# Side-chain replacements in an antibody Fv against PTH_1707

The starting design is an antibody Fv set against a helix of UPF0102 protein PTH_1707, from Pelotomaculum thermopropionicum, with its heavy chain also reaching a loop and strand near the target's C-terminus.

Target: MADARKLLGRMGEEAAARYLEKKGCRILSRNHCCRLGELDLVVSDGDVLVFVEVRARTGEEYGLAQESITGRKKSRLRLLAWQYLKEKGKTGSMCRFDVIAVLFDREGRVKRLEHFENAF

Starting design: VH: QVQLVQSGAEVKKPGSSVKVSCKASGGKSDYIDISWVRQAPGQGLEYLGWINTYNGDKKYNEKFKGRVTITADKSTSTAYMELSSLRSEDTAVYYCARDDTSYFNYTEFAYWGQGTMVTVSS VL: DVVMTQSPLSLPVTLGQPASISCRSSQSLLTSSGFTYLYWFQQRPGQSPRRLIYKVSNLDSGVPDRFSGSGSGTDFTLKISRVEAEDVGVYYCMQDTRHPYTFGQGTKLEIK

Backbone model:
């Protein structure tokens, strides 16, 4: 169960990263870790730094963004983003938070991908 | 199993437009990219642009400076490429190609249409 | 734009002998996500292109294992271990690491 969830998460991040590259974004960091937790993807969209939360599902489900991100998780992600900005000397940069939701079929094909800009 | 069927050959005069269709079938995913490529007689392959048929995301090769318009109809799984202000050098076979969306093969140009000959003659 | 340069442009080969085609890109094809999107296509006379290899070295389903791909960065190679009559055609490398996507000029493989 834990191994399957980790694999699904990696599959989702790979799909999201390629999607973002095709849109013209540059991947700056994957799975950026610190004491406060982990940022899934950090990308640049022109001059804007984008912190991307990736959510992956399998099966024949309706909609990809059924669950909202909790207020606690949003606050933690904002702290992680501030720490990243300080570490990189980019505290004056424009930034935003996006969500990418990926639905895979049982054979691991991307069935659906939805990108929510400025999701929080 | 995946098939891409393109519309038939066209003969056009300079200055007119052409619209080529590409119908995708046999795939298991609604989330697909259709790319357009052309090949002038005796020449190599030249990329024109792509569209995602699910969400309408698209990009164009800037070489064509707004002469190319790519659209899609999700309900019929059909992509369209329209080239305007035709010139004799636009005479080519126009191909569509589809991505492979499997996790391990999430890559472009996996399946190709049969091609559509467009002849521009003065 | 990334320029893709193939050599040789014409490749006469004796049946049963190996063949090798080089492709060089003007920029590294390694993406920011760590993948290299370099492809090889075969176009038989009168046919649409057919993808043989994706991401440098991965054979597409139904492609004979006498075909192989290798390389990294800017230098890539397609090899055919033993050329057969059905291998006649034009071979193209292509990249979609950077937009716009670009193809090599093609290598025409012929049986001599």
């Amino acid at each position: 169960m834990a191994d399957a969830r980790k694999l699904l998460g990696r599959m989702g991040e790979e799909a999201a990263a390629r999607y973002l590259e095709k849109k013209g974004c540059r991947i700056l960091s994957r799975n950026h870790c610190c004491r406060l937790g982990e940022l899934d993807l950090v990308v640049s969209d022109g001059d804007v730094l984008v912190f991307v939360e990736v959510r992956a599902r399998t099966g024949e489900e309706y909609g990809l963004a059924q669950e909202s991100i909790t207020g606690r998780k949003k606050s933690r992600l904002r702290l992680l983003a501030w720490q990243y900005l300080k570490e990189k000397g980019k505290t004056g940069s424009m930034c935003r938070f996006d969500v990418i939701a990926v639905l895979f079929d049982r054979e691991g094909r991307v069935k659906r991908l939805e990108h929510f800009e400025n999701a929080f | 199993q995946v098939q891409l069927v393109q519309s038939g050959a066209e003969v056009k005069k300079p200055g007119s437009s052409v619209k080529v269709s590409c119908k995708a079938s046999g795939g298991k995913s609604d989330y697909i990219d259709i790319s357009w490529v052309r090949q002038a007689p005796g020449q190599g392959l030249e990329y024109l642009g792509w569209i995602n048929t699910y969400n309408g995301d698209k990009k164009y090769n800037e070489k064509f400076k707004g002469r190319v318009t790519i659209t899609a109809d999700k309900s019929t799984s059909t992509a369209y490429m329209e080239l305007s202000s035709l010139r004799s050098e636009d005479t080519a076979v126009y191909y569509c190609a589809r991505d492979d969306t499997s996790y391990f093969n999430y890559t472009e140009f996996a399946y190709w249409g049969q091609g559509t000959m467009v002849t521009v003659s003065s | 734009d990334v320029v893709m340069t193939q050599s040789p442009l014409s490749l006469p080969v004796t049946l049963g002998q190996p063949a090798s085609i080089s492709c060089r890109s003007s920029q590294s094809l390694l993406t920011s996500s760590g993948f290299t999107y370099l492809y090889w296509f075969q176009q038989r006379p009168g046919q649409s292109p057919r993808r043989l290899i994706y991401k440098v070295s991965n054979l597409d389903s139904g492609v004979p294992d006498r075909f192989s791909g290798s390389g990294s960065g800017t230098d890539f190679t397609l090899k055919i271990s033993r050329v057969e009559a059905e291998d006649v055609g034009v071979y193209y490398c292509m990249q979609d690491t950077r937009h716009p996507y670009t193809f090599g000029q093609g290598t025409k493989l012929e049986i001599k």

Numbering is sequential along each chain. All structures, gains, losses and ties described here are computed rather than measured.

On the target helix, Arg18, Lys22 and Lys23 meet antibody carboxylates, while Glu21 accepts hydrogen bonds from light-chain CDR1. Heavy-chain CDR3 rests on this helix and bonds to the backbone of target Gly108 and Val110. Each candidate is made from, and compared with, the parent, meaning the best design so far.

## Light-chain Ser33Glu

Ser33 hydrogen-bonds to target Glu21 and Arg30. With glutamate here, the candidate underperforms in silico and is set aside. No reliable pose emerges, so the cause is uncertain, though a long acidic side chain may sit awkwardly beside Glu21.

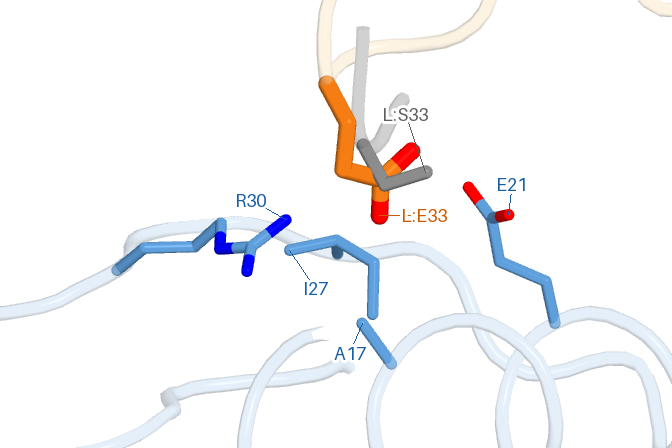
Light-chain Ser33Glu, with the old side chain gray, the new one orange, and target residues including Glu21 and Arg30 blue. These views use one predicted model apiece and draw its polar contacts as dashes; the discussion ignores those that don't recur across predictions.

## Heavy-chain Tyr106Trp

Tyr106 lies against target Ala15 and Arg18. Tryptophan outperforms it in silico, and this candidate becomes the parent. The indole keeps both contacts and reaches target Tyr19, Val110 and Leu113, probably filling the hydrophobic space between helix and strand more fully. Nearby, heavy-chain Asp99 and Asp100 gain salt bridges to target Lys22 and Arg109, respectively.

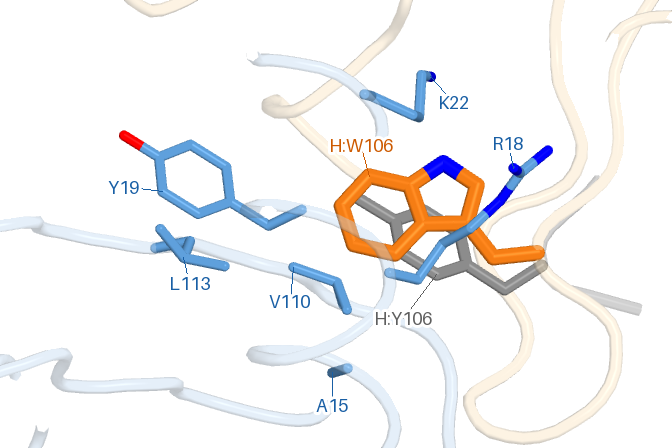
Heavy-chain Tyr106Trp among target Ala15, Arg18, Tyr19, Val110 and Leu113.

## Heavy-chain Asp100Gln and Trp106Leu

Asp100 pairs with target Arg109, while Trp106 spans helix and strand. The double replacement underperforms, leaving the parent in place. Glutamine finds no lasting partner, and leucine reaches only target Ala15. Lost charge pairing and lost packing could both contribute.

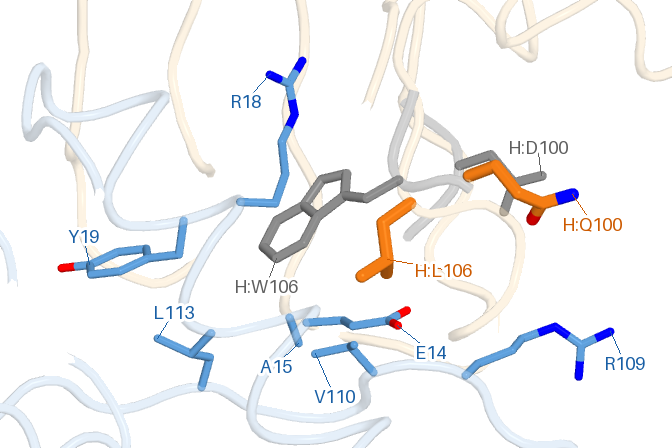
Heavy-chain Asp100Gln and Trp106Leu with target Ala15, Tyr19, Arg109 and Leu113.

## Heavy-chain Tyr103Phe

Tyr103 touches target Met11, Phe104 and Gly108. Without its hydroxyl, the candidate ties with the parent, so tyrosine stays. Phenylalanine loses the contact with target Phe104 but preserves the other packing and the backbone bond to Gly108, suggesting that the hydroxyl matters little.

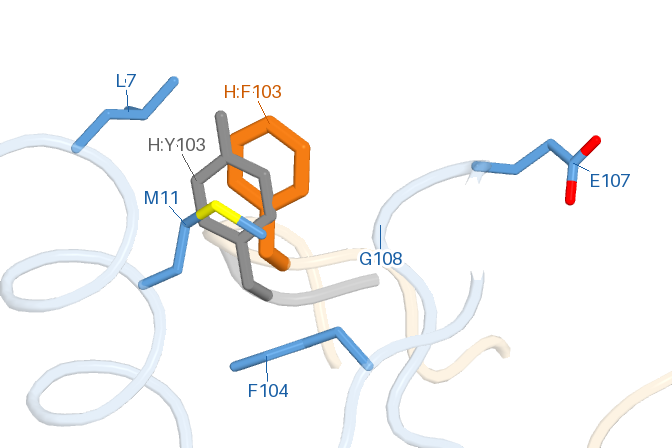
Heavy-chain Tyr103Phe beside target Met11, Phe104 and Gly108.

## Heavy-chain Lys59Tyr and Thr101Trp

Lys59 bonds to the backbone of target Lys22 and leans on Lys23. Thr101 touches target Val110 and bonds to its backbone. This candidate underperforms by a wide margin and is dropped. It cannot be placed with confidence; tryptophan may crowd the target loop, but either replacement could be responsible.

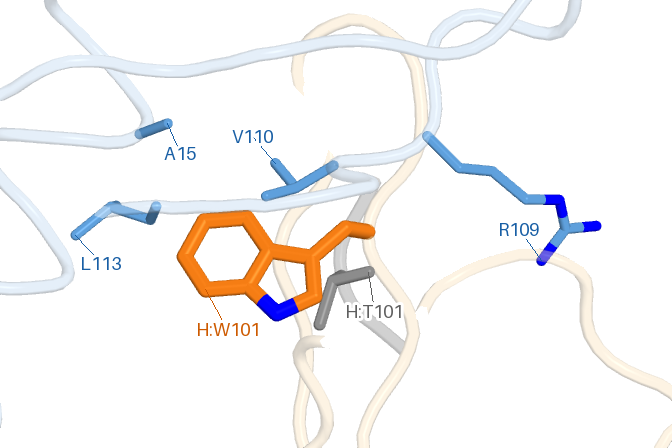
Heavy-chain Thr101Trp near target Arg109, Val110 and Leu113.

## Light-chain Tyr37Ile

Tyr37 rests against target Arg18. Isoleucine performs about as well and is not carried forward. It makes no steady target contact, but heavy-chain Glu108 gains a salt bridge to Arg18, which may compensate.

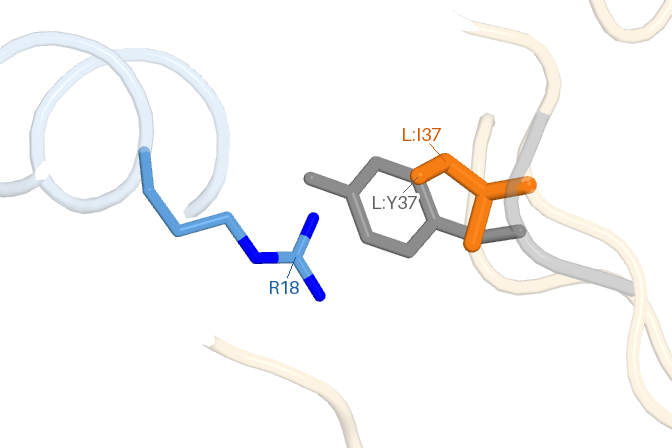
Light-chain Tyr37Ile next to target Arg18.

## Heavy-chain Tyr54Phe and Trp106Glu

Tyr54 hydrogen-bonds to target Glu114, and Trp106 covers the patch around target Tyr19. The parent far outperforms this pair of replacements and is retained. The candidate has no dependable pose. Putting charge on a hydrophobic patch is a plausible cost, although the missing hydroxyl may also count.

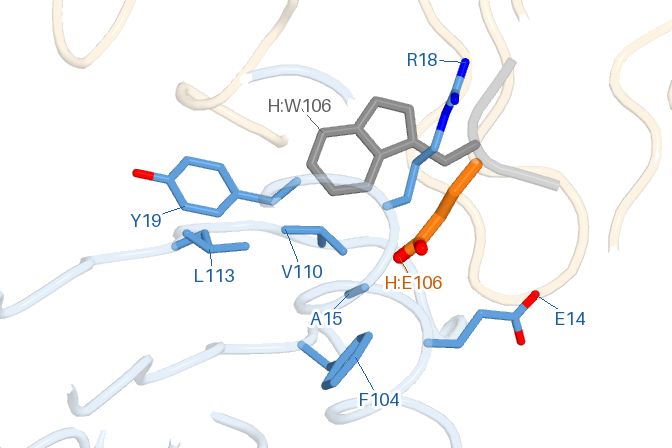
Heavy-chain Trp106Glu with target Ala15, Tyr19, Val110 and Leu113.

## Heavy-chain Thr101Glu

Thr101 holds the backbone of target Val110 through both its hydroxyl and its own backbone. Glutamate, the sole replacement, greatly underperforms in silico and is discarded. The pose is uncertain, but a longer, charged side chain that cannot donate a hydrogen bond probably suits this close approach poorly.

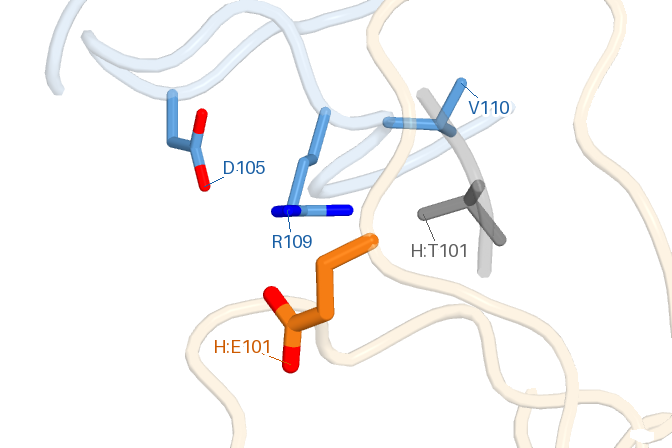
Heavy-chain Thr101Glu laid onto the parent's pose, near target Asp105, Arg109 and Val110.

## Heavy-chain Tyr31Met and Thr101Tyr

Tyr31 contacts target Tyr19, Val110 and Leu113, while Thr101 bonds to Val110. Together the replacements underperform, and neither is kept. Methionine touches target Arg112 and Leu113. The new tyrosine still meets Val110 but without hydrogen bonds, and heavy-chain Trp106 loses that residue too. A disturbed fit around Val110 is a likely explanation.

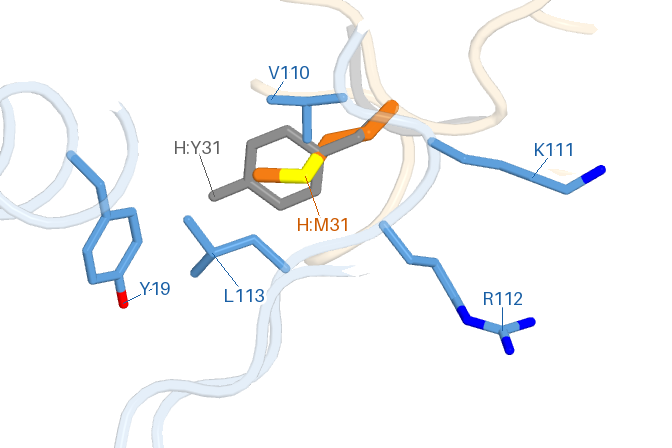
Heavy-chain Tyr31Met beside target Tyr19, Val110, Arg112 and Leu113.

## Light-chain Phe35Arg

Phe35 only grazes target Glu14. The arginine candidate outperforms in silico and takes over as parent. It forms a salt bridge with Glu14, apparently worth more than any repulsion from nearby target Arg30. Heavy-chain Trp50 also regains contact with target Lys22.

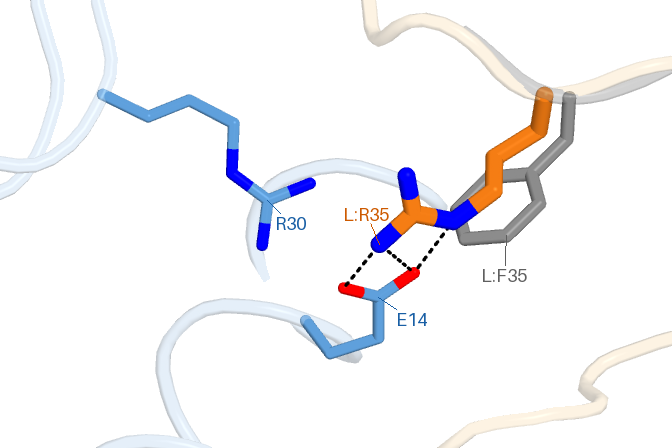
Light-chain Phe35Arg with target Glu14 and Arg30.

## Heavy-chain Phe104Gly and light-chain Asp96Gly

Heavy-chain Phe104 lies against target Leu7 and Glu14, and light-chain Asp96 forms a salt bridge with target Arg18. Removing both side chains gives a candidate that outperforms the parent and succeeds it. Gly104 makes a backbone hydrogen bond to target Gly108, and the Gly96 backbone bonds to Arg18. Glycine may let the loops settle into a better fit, although heavy-chain Thr101 loses its backbone-to-backbone bond with target Val110. Neither replacement can be credited alone.

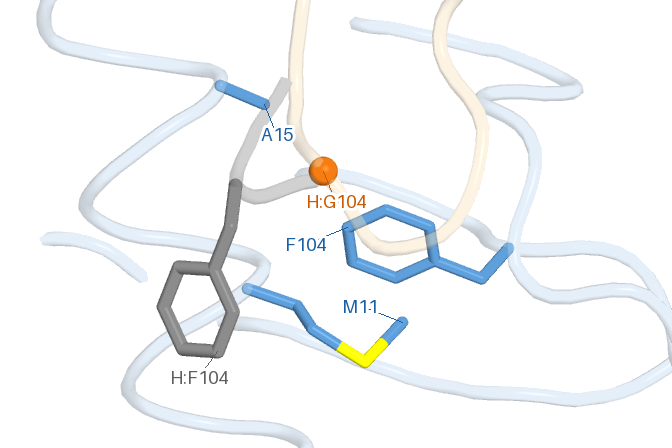
Heavy-chain Phe104Gly, with the old binder laid onto the new pose, near target Met11, Ala15 and Phe104.

## Heavy-chain Thr101Glu and Glu108Asp

The Thr101 hydroxyl still bonds to target Val110, and Glu108 bridges target Arg18 and Lys22. This combination underperforms heavily, so the parent stands. Glu101 scarcely reaches the target loop, and the shorter Asp108 pairs only with Lys22. Given its earlier result alone, Thr101Glu may explain much of the loss.

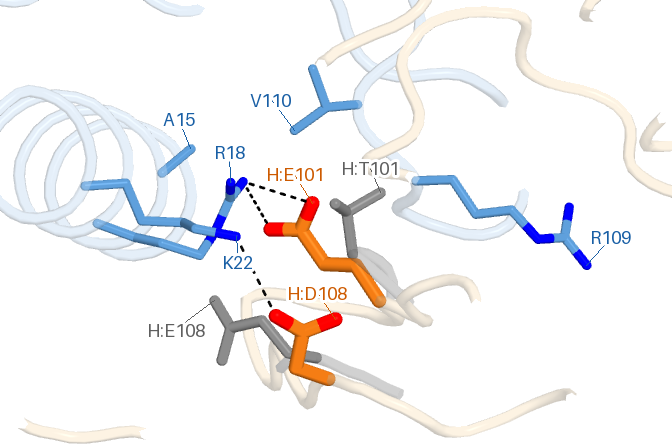
Heavy-chain Thr101Glu and Glu108Asp with target Arg18, Lys22, Arg109 and Val110.

## Light-chain Ser33Asp

Ser33 now hydrogen-bonds to target Glu21 and Arg30 and touches Ile27. Aspartate comes out level, and serine remains. A new salt bridge to Arg30 seems to offset the like charge of Glu21. Glutamate's earlier loss could reflect its greater length or its different parent.

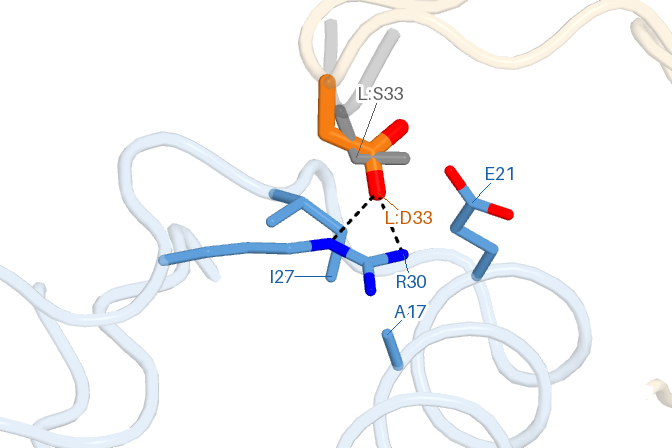
Light-chain Ser33Asp among target Glu21, Ile27 and Arg30.

## Light-chain Tyr101Arg

Light-chain Tyr101 makes only glancing contact with target Arg18 and Lys22. In silico, arginine underperforms here and is not adopted. Its positive charge lands near Arg18, and repulsion probably outweighs new heavy-chain hydrogen bonds to the backbone of target Lys111.

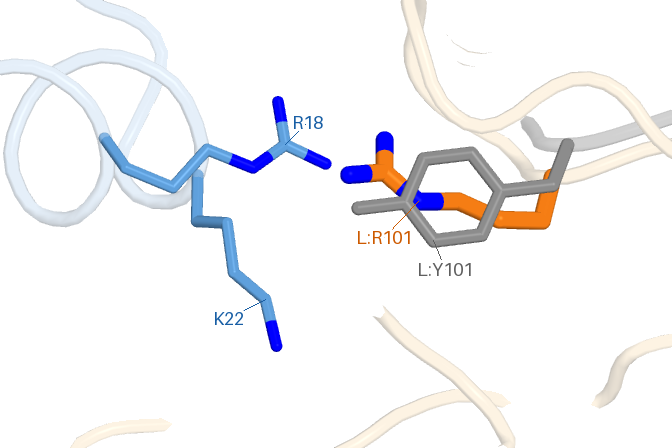
Light-chain Tyr101Arg beside target Arg18 and Lys22.

## Heavy-chain Thr101Leu and light-chain Ser33Tyr

Thr101 engages target Val110, and Ser33 sits among target Glu21, Ile27 and Arg30. The candidate roughly matches the parent, which is kept. Leucine lies against Val110 and restores the backbone-to-backbone bond. Tyrosine bonds to target Glu14 and Arg30 and covers Ala17 and Ile27, while light-chain Lys55 loses its salt bridge to Glu14. Gains and losses may cancel, and the threonine hydroxyl appears dispensable in this combination.

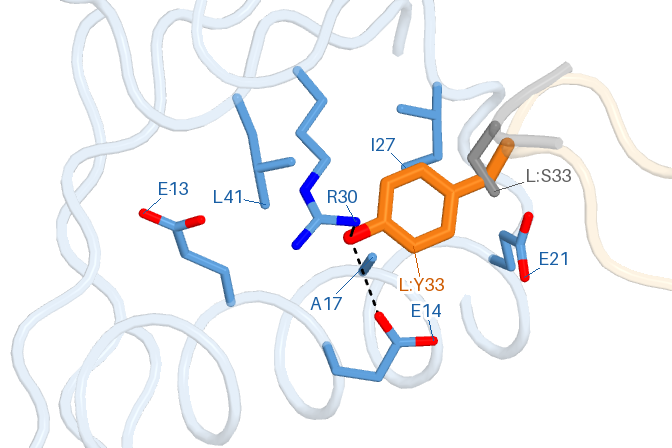
Light-chain Ser33Tyr with target Glu14, Ala17, Ile27 and Arg30.

## Heavy-chain Phe104Gly and Tyr106Trp with light-chain Phe35Arg and Asp96Gly

The best design of the series carries these four replacements. It far outperforms the start in silico, and its interface is predicted with confidence.

Final design: VH: QVQLVQSGAEVKKPGSSVKVSCKASGGKSDYIDISWVRQAPGQGLEYLGWINTYNGDKKYNEKFKGRVTITADKSTSTAYMELSSLRSEDTAVYYCARDDTSYGNWTEFAYWGQGTMVTVSS VL: DVVMTQSPLSLPVTLGQPASISCRSSQSLLTSSGRTYLYWFQQRPGQSPRRLIYKVSNLDSGVPDRFSGSGSGTDFTLKISRVEAEDVGVYYCMQGTRHPYTFGQGTKLEIK

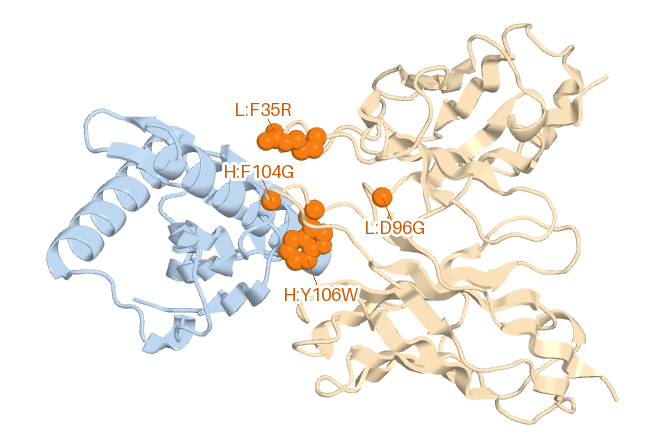
The whole final complex, with the target pale blue, the binder pale orange and side chains that differ from the start as orange spheres.

For this target, the predictions favor a large aromatic residue at heavy-chain 106, covering target Ala15, Tyr19 and Leu113. Rings at heavy-chain 31 and 103 extend the packing to target Arg112 and Met11. Heavy-chain CDR3 also bonds to the target loop's backbone, where a modest, uncharged side chain such as threonine suits position 101. Glycines at heavy-chain 104 and light-chain 96 are favored as a pair.

Around this core, the modelled interface matches charges. Heavy-chain Asp33, Asp57 and Glu108 face the target's basic Arg18, Lys22 and Lys23, while light-chain Arg35 and Lys55 face target Glu14. Serine at light-chain 33 serves both target Glu21 and Arg30.

The predictions disfavor glutamate at heavy-chain 101 or light-chain 33, and arginine at light-chain 101. Less certainly, because the evidence comes from paired replacements, they also argue against bulky aromatics at heavy-chain 101 and against leucine or glutamate at heavy-chain 106.